Q: What surface of the target does the binder cover at the outset? The target is a helix-turn-helix domain protein from Symmachiella, and the binder is a 69-residue minibinder.

Target: MKTYEFTLFIDGMTESTDEFANAMFEAGCDDGTCGSSCGRVFIAFDREADSFLEAVLSAISDVHRGGYQVWRIDEADQVTQSDIARRLSVSRQMVHQYVSGQRGPGDFPPPMSDTKSGQKLWSWGEVAEWLHVNNFLDEEIVEQSSIINVINSFLSIRREEGLKPQLVKTIRKAVLS

Starting binder: MRITLTPEELAEILGDPDFDSSYIDISEVAKGLREYANSLDIPGYPLIGFDFQTDDGEDWSFHPERKER

Modelled complex:
Amino acid sequence: MKTYEFTLFIDGMTESTDEFANAMFEAGCDDGTCGSSCGRVFIAFDREADSFLEAVLSAISDVHRGGYQVWRIDEADQVTQSDIARRLSVSRQMVHQYVSGQRGPGDFPPPMSDTKSGQKLWSWGEVAEWLHVNNFLDEEIVEQSSIINVINSFLSIRREEGLKPQLVKTIRKAVLS
Amino acid sequence: MRITLTPEELAEILGDPDFDSSYIDISEVAKGLREYANSLDIPGYPLIGFDFQTDDGEDWSFHPERKER
Repeated sequence: MKTYEFTLFIDGMTESTDEFANAMFEAGCDDGTCGSSCGRVFIAFDREADSFLEAVLSAISDVHRGGYQVWRIDEADQVTQSDIARRLSVSRQMVHQYVSGQRGPGDFPPPMSDTKSGQKLWSWGEVAEWLHVNNFLDEEIVEQSSIINVINSFLSIRREEGLKPQLVKTIRKAVLS
Repeated sequence: MRITLTPEELAEILGDPDFDSSYIDISEVAKGLREYANSLDIPGYPLIGFDFQTDDGEDWSFHPERKER
């Protein structure tokens, strides 16, 4: 058993209230910390489970049992060089060497966002895959990124099915044939 | 009960001299504030709210639940 850290964003709310926090505790999210920022409500979990998939699925189930809807997993996909260094347990200098092409085969993924945001962010999924292909990273980390992407895709589609069921039905037939 | 934190106070609570309030790691902050909330000797408060504002003006709130005693 391992402890998995992840955050779920909650749909339909703009502020974390005592009522919400108490409901989450009663639903089995006693390993979660409720919060909010900029009109988004979240629960940050430290969940013990046998796998990341089990941890996330059980947390989503608990939130739904408490009467709330999960909007998405906070995809830690947008990362800085400092975040990459922390996840890899290496120096920021080493990450910079990968980014600049001074280290590795020289095809490190480009940033996701332009410099207009004032900060360069990478896709962790792309970085993790690059590291894995070059034998620098364990497959488990790549698998976690894939799990998040799949679950968030299903949550997004489920939300659109509630809003525009005929549109989703038409598109699904054409795209997933 | 709510506690308003300065960036300096938050960094001290997290024990992270390299903490950068311009990019909040929700999991890291939630973990540190939960541990801090559980260290407080304040009976009768199962929930403590923590509010802070980043240098770029974003308002953040965390609502850790304290362990049953």

A: It covers the face and edge of a sheet, plus a neighbouring helix. The binder's third strand pairs with the target backbone at C34, S36 and S37, while binder I26, W60 and F62 gather around target F42. All structures and outcomes here are computed predictions, with no experimental measurements behind them.

Q: The first binder mutant is I48→V + F62→A. Loop residue I48 has no steady target contact, while F62 rests against target T33 and F42. Does the pair help, hurt or do nothing?

A: It helps predicted binding and becomes the running best. V48 still has no steady partner, and A62 only grazes target T33, C34 and G35. Binder L47 gains target F25, and binder E65 gains target D31 and G32, though some contacts along the strand go. The loops may settle better, but neither mutation can be credited alone.

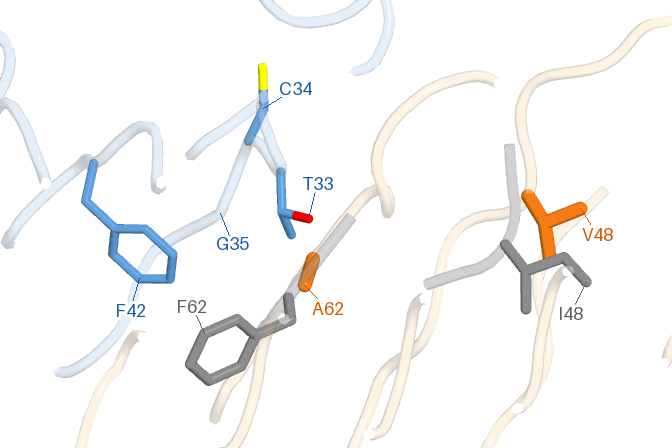
F62→A + I48→V near target T33, C34, G35 and F42, with old side chains gray, new ones orange and target residues blue. Here and below, any dashes link polar atoms that lie close in one sampled model; the description keeps to bonds found in a majority of the models.

Q: Binder H63, in the third strand, hydrogen-bonds to target D18, touches A21 and pairs with the C34 backbone. Would I regret ordering H63→N?

A: Probably; predicted binding gets worse. N63 keeps all those interactions, and binder I26 loses target T7. The local contacts don't explain the drop.

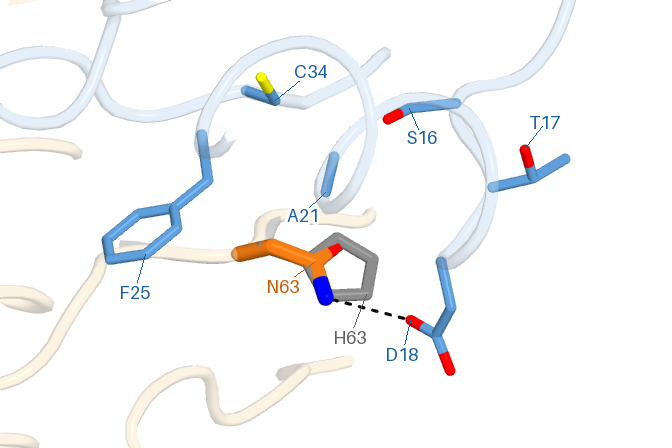
H63→N beside target D18, A21, F25 and C34.

Q: Binder R34, in the second helix, forms a salt bridge with target D46, and binder loop residue Y45 brushes target N22. Should R34→L + Y45→H count as a gain-of-binding mutant?

A: No, it is predicted to lose binding. Neither new residue holds a steady contact. Leucine cannot replace the charge pair, which may contribute, and gains elsewhere, including a hydrogen bond from binder R66 to target N22, don't compensate.

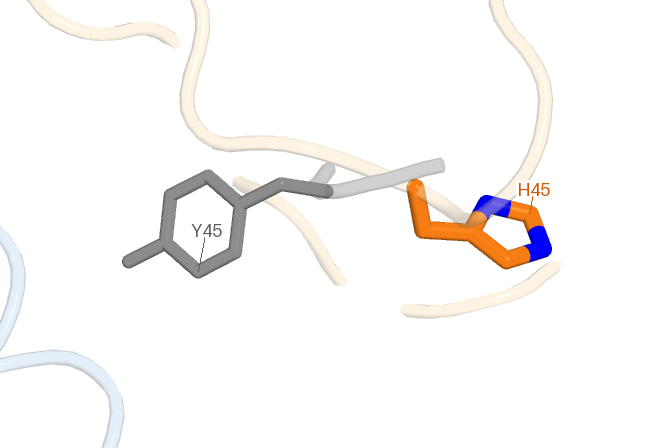
Y45→H, with the old binder laid onto the new pose and no target residue near enough to draw.

Q: How would you rate R34→Y + L47→N? It replaces the same arginine and a loop leucine lying against A21, N22 and F25 on the target helix.

A: It hurts badly in the predictions. The binder has no reliable placement, so new contacts can't be read. Losing a salt bridge while putting a polar amide on a largely hydrophobic patch is a plausible cause.

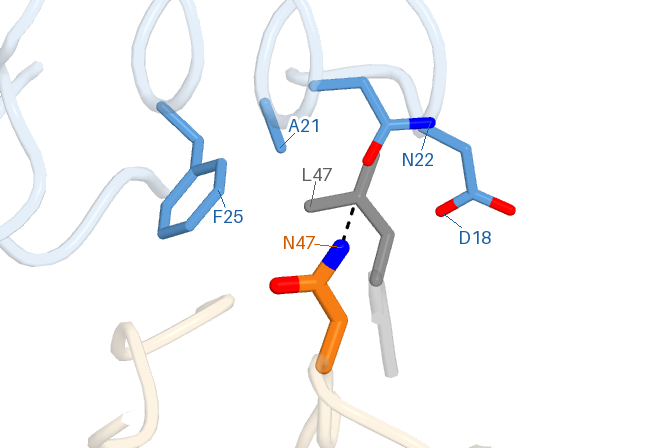
L47→N with target D18, A21, N22 and F25.

Q: Binder strand residue D59 skims target S36, S37 and C38. Binder loop residue E65 touches target D31 and G32, bonds through its backbone to T33, and sits near the like-charged D46. Is D59→L + E65→H an order I'd regret?

A: Probably; modelled binding gets far worse. L59 remains marginal, while H65 moves to target F25 and D30 and bonds to the C29 backbone. Binder I26 loses target T7. Leucine may be left with little to bury itself against, but the two effects aren't separated.

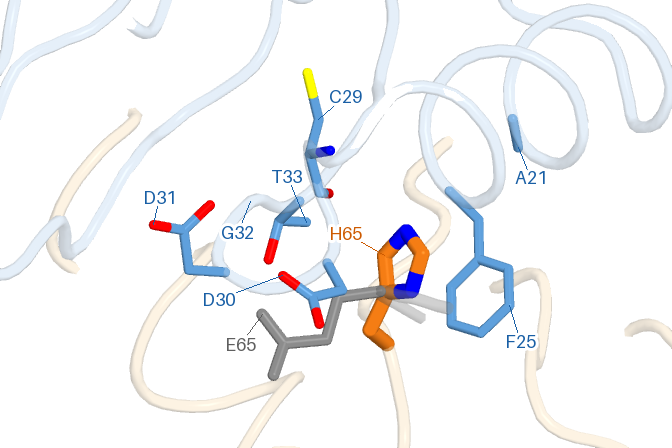
E65→H among target F25, C29, D30, D31 and G32.

Q: Does L47→Y + P64→W gain binding? Binder L47 sits on target A21, N22 and F25, and the loop proline just reaches target F25, G32 and T33.

A: No, a large loss is predicted, and no dependable binding arrangement emerges. Two bulky rings may crowd the area around target F25, and removing proline may loosen the loop.

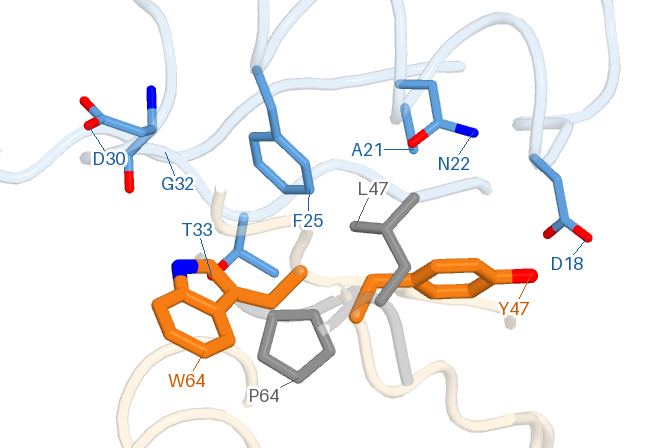
L47→Y + P64→W laid onto the earlier design's pose, near target A21, N22, F25, G32 and T33.

Q: Rate R2→N + E58→D. Binder R2, in the first strand, forms a salt bridge with target D18; binder E58, in the third, hydrogen-bonds to target S37 and touches C38.

A: It is expected to hurt greatly, with the binder's position left uncertain. Both side chains get shorter and one loses its charge, so they may no longer hold their partners.

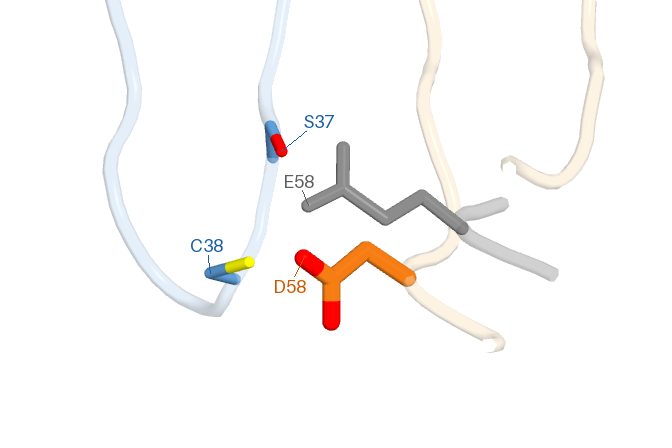
E58→D next to target S37 and C38.

Q: Would I regret L47→E + S61→A? The leucine covers target A21, N22 and F25, and the strand serine pairs backbone to backbone with target S36.

A: Probably; predicted binding is much worse, with no convincing docked structure. Alanine can still make backbone bonds, so suspicion falls on the charge placed beside target F25, though that mutation isn't isolated.

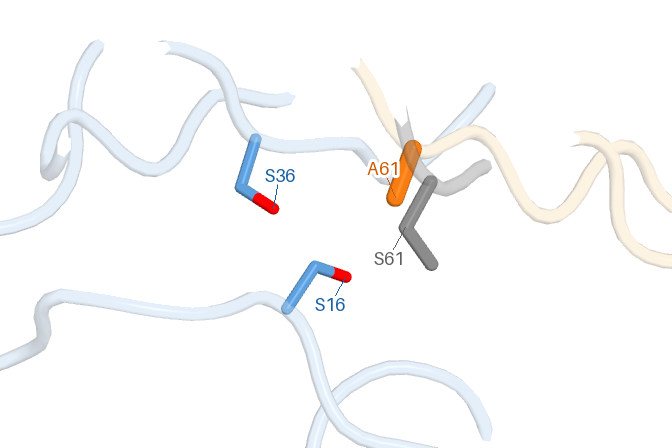
S61→A with target S16 and S36.

Q: In the binder's second helix, A30 rests on target T33 and R34 pairs with target D46. Should A30→G + R34→Q be considered a gain?

A: No, computed binding is about the same, and the running best stays. G30 hardly reaches target T33, and Q34 has no steady partner. Binder I26 loses target T7 and F9, but binder D20 bonds to target S117 and binder Y23 meets target T80, perhaps offsetting the losses.

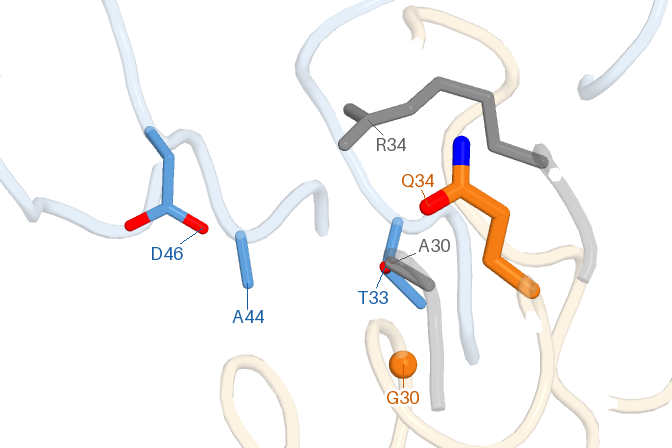
A30→G + R34→Q facing target T33, A44 and D46.

Q: Does A62→F + E65→R help or hurt? Binder A62 only grazes target T33, C34 and G35, and binder E65 lies along target D31 to T33, near the acidic D46.

A: It helps in the predictions, and both mutations join the running best. The pose shifts: the restored F62 meets target F42, while R65 hydrogen-bonds to target N22 and leans on F25. Binder D59 regains its backbone bond to target S37, though binder R2 loses its salt bridge. Aromatic packing and relief of charge repulsion could both contribute.

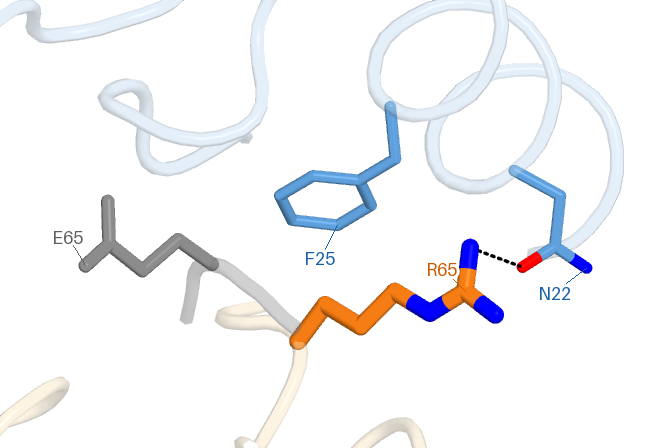
E65→R near target N22 and F25, with the old binder laid onto the new pose.

Q: With binder F62 now against target F42, would I regret ordering F62→M?

A: Probably; expected binding falls sharply, although M62 still touches target F42. A flexible chain may fit this pose less well than a flat ring. Yet alanine is tolerated in the earlier running best, so the contacts don't fully explain it.

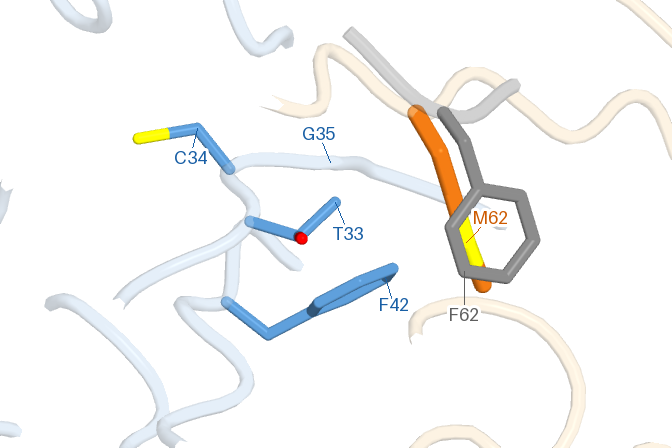
F62→M beside target T33, C34, G35 and F42.

Q: Binder I26, in the second helix, contacts target T7 and F42, and binder R65 holds target N22 and F25. Is I26→P + R65→Y a gain-of-binding mutant?

A: No, it loses heavily in the predictions. The pose shifts, and P26 keeps only target F42. Y65 touches target A21, F25 and D30 and bonds to the A21 and F25 backbones, while binder D59 loses its bond to target S37. Proline may disturb the helix, and the lost bond to target N22 may add to the cost.

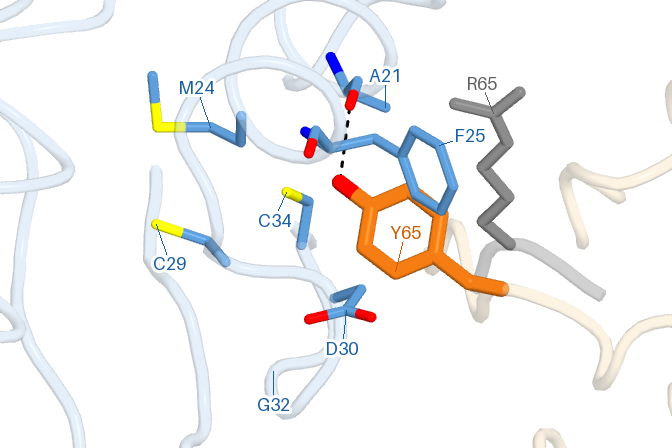
R65→Y among target A21, M24, F25 and D30.

Q: Rate Y23→T + P64→F. Both are in binder loops, with Y23 lightly brushing target T80 and D83, and P64 resting on target T33.

A: It hurts predicted binding severely. T23 has no steady contact, and F64 still meets target T33. Binder L47 trades target A21 for F25, and binder R65 loses its bond to target N22. The larger ring may rearrange its loop, but the threonine could matter too.

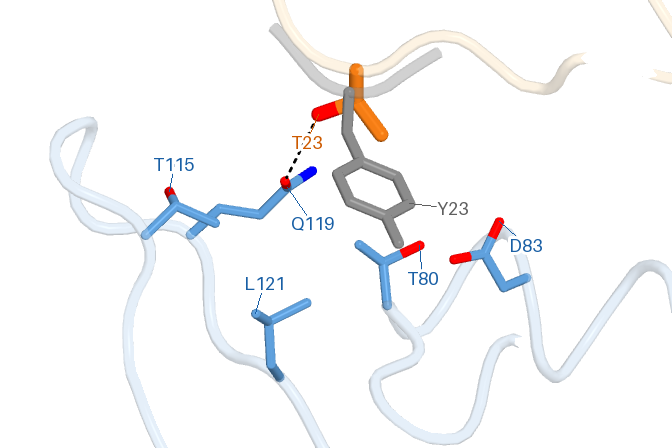
Y23→T with target T80, D83, T115 and L121.

Q: And Y23→H alone, replacing that light touch on target T80 and D83? Would I regret it?

A: No, predicted binding improves, making this the running best. H23 nestles against target T80, T115 and L121 and hydrogen-bonds to D83. Binder D16 and D18 gain salt bridges to target R86 and R92 respectively, and binder D20 bonds to target T115. The compact polar ring seems to let the whole loop settle onto this second patch.

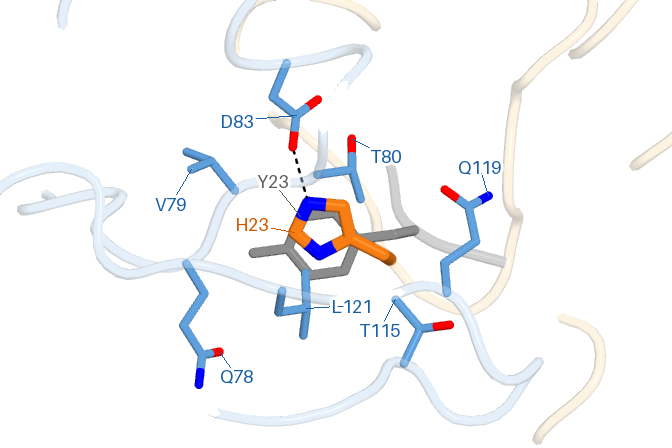
Y23→H with target T80, D83, T115 and L121.

Q: Binder R65 bonds to target N22 and lies against F25. Does the reversal R65→E gain binding?

A: No, it loses modelled binding. E65 keeps target F25 but drops the hydrogen bond. This single change supports arginine here, probably for its reach to target N22 and because the nearby target loop is acidic.

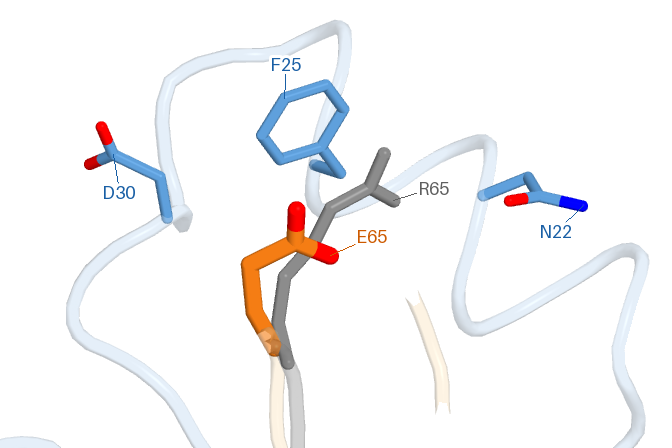
R65→E near target N22, F25 and D30.

Q: How does F62→D + R65→W rate? Binder F62 touches target T33 and F42, and the arginine still holds target N22 and F25.

A: It is predicted to hurt a great deal, and no trustworthy pose results. Burying a charge against target F42 is probably costly, and tryptophan may not reproduce arginine's hydrogen bond.

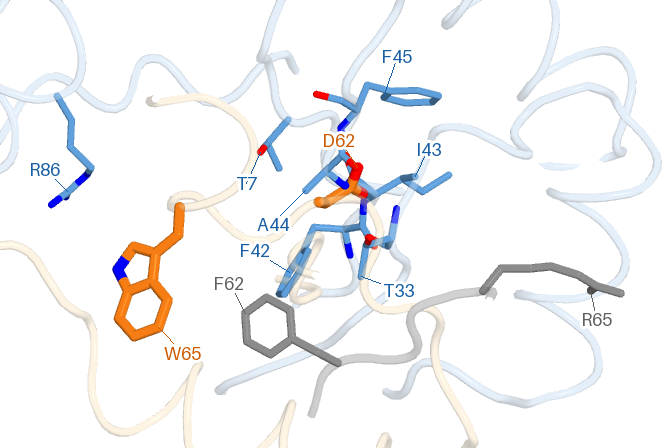
F62→D + R65→W laid onto the earlier design's pose, with target T7, T33, F42 and A44.

Q: Binder loop residue S22 touches target K116 and hydrogen-bonds to S117. Binder D25 pairs with target R86 but sits near the like-charged D83. Would I regret S22→F + D25→S?

A: Not really; predicted binding is about unchanged, and the running best stays. F22 lies against target K116 and S117 without the hydrogen bonds, and S25 scarcely reaches target D83 and R86. Packing may replace bonding, while an attraction and a repulsion vanish together.

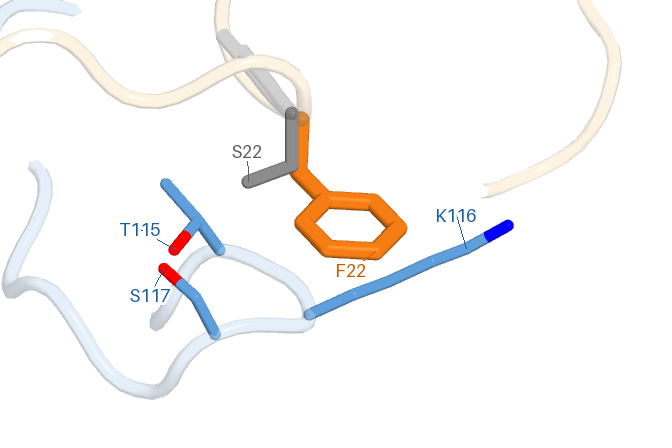
S22→F beside target T115, K116 and S117.

Q: Binder R34 now hydrogen-bonds to target T33 as well as pairing with D46. Should R34→Q alone count as a gain?

A: No, the computed loss is large. Q34 only skims target T33, and binder D16, D20 and S22 lose bonds to the second patch, despite some gains elsewhere. The same mutation alongside A30→G is neutral in an earlier design, so its cost apparently depends on the rest of the interface.

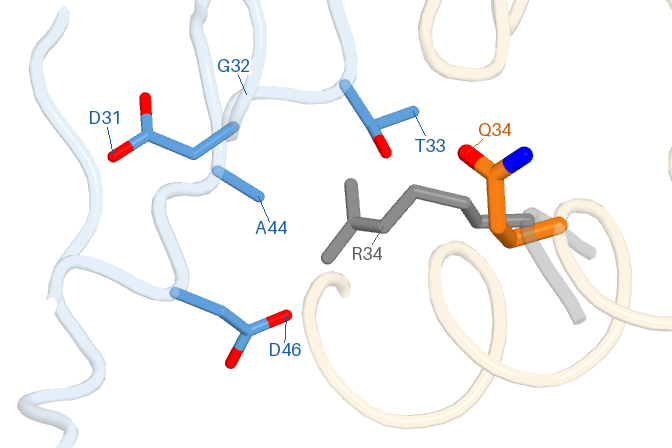
R34→Q with target D31, T33, A44 and D46.

Q: Which design is the best overall?

A: The one carrying Y23→H + I48→V + E65→R, with F62 restored. It is predicted to bind far better than the start, and its modelled interface is confident.

Final binder: MRITLTPEELAEILGDPDFDSSHIDISEVAKGLREYANSLDIPGYPLVGFDFQTDDGEDWSFHPRRKER

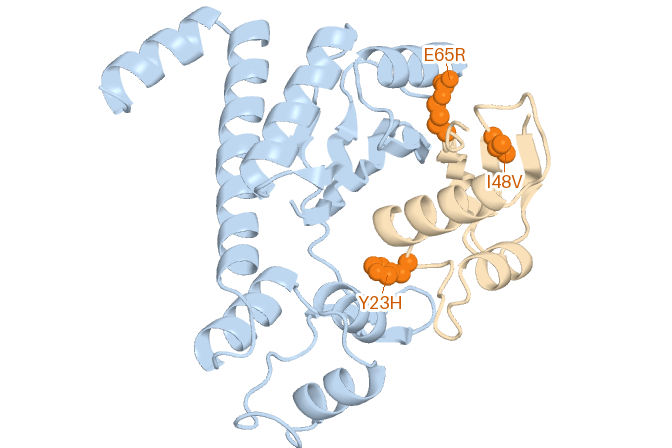
The whole final complex, with the target pale blue, the binder pale orange and the side chains that differ from the start as orange spheres.

Q: What does this target want from a binder?

A: The predictions favor a binder strand paired with target C34 to S37, and hydrophobic I26, W60 and F62 around target F42. Beside that core, they favor binder L47 against target A21, R34 reaching target D46, and R65 reaching target N22 and F25. On the second patch, they favor a compact polar ring, binder H23, bonded to target D83, with acidic loop residues facing target R86 and R92. Binder positions 22 and 25 tolerate a joint change, and V48 has no demonstrated role of its own.

The clearest things to avoid in the binder are methionine at 62, asparagine at 63, glutamate at 65 and, once the second patch is engaged, glutamine at 34. The predictions also disfavor polar or bulky replacements at 47, large rings at 64, proline at 26 and aspartate at 62, though that evidence comes only from paired mutations.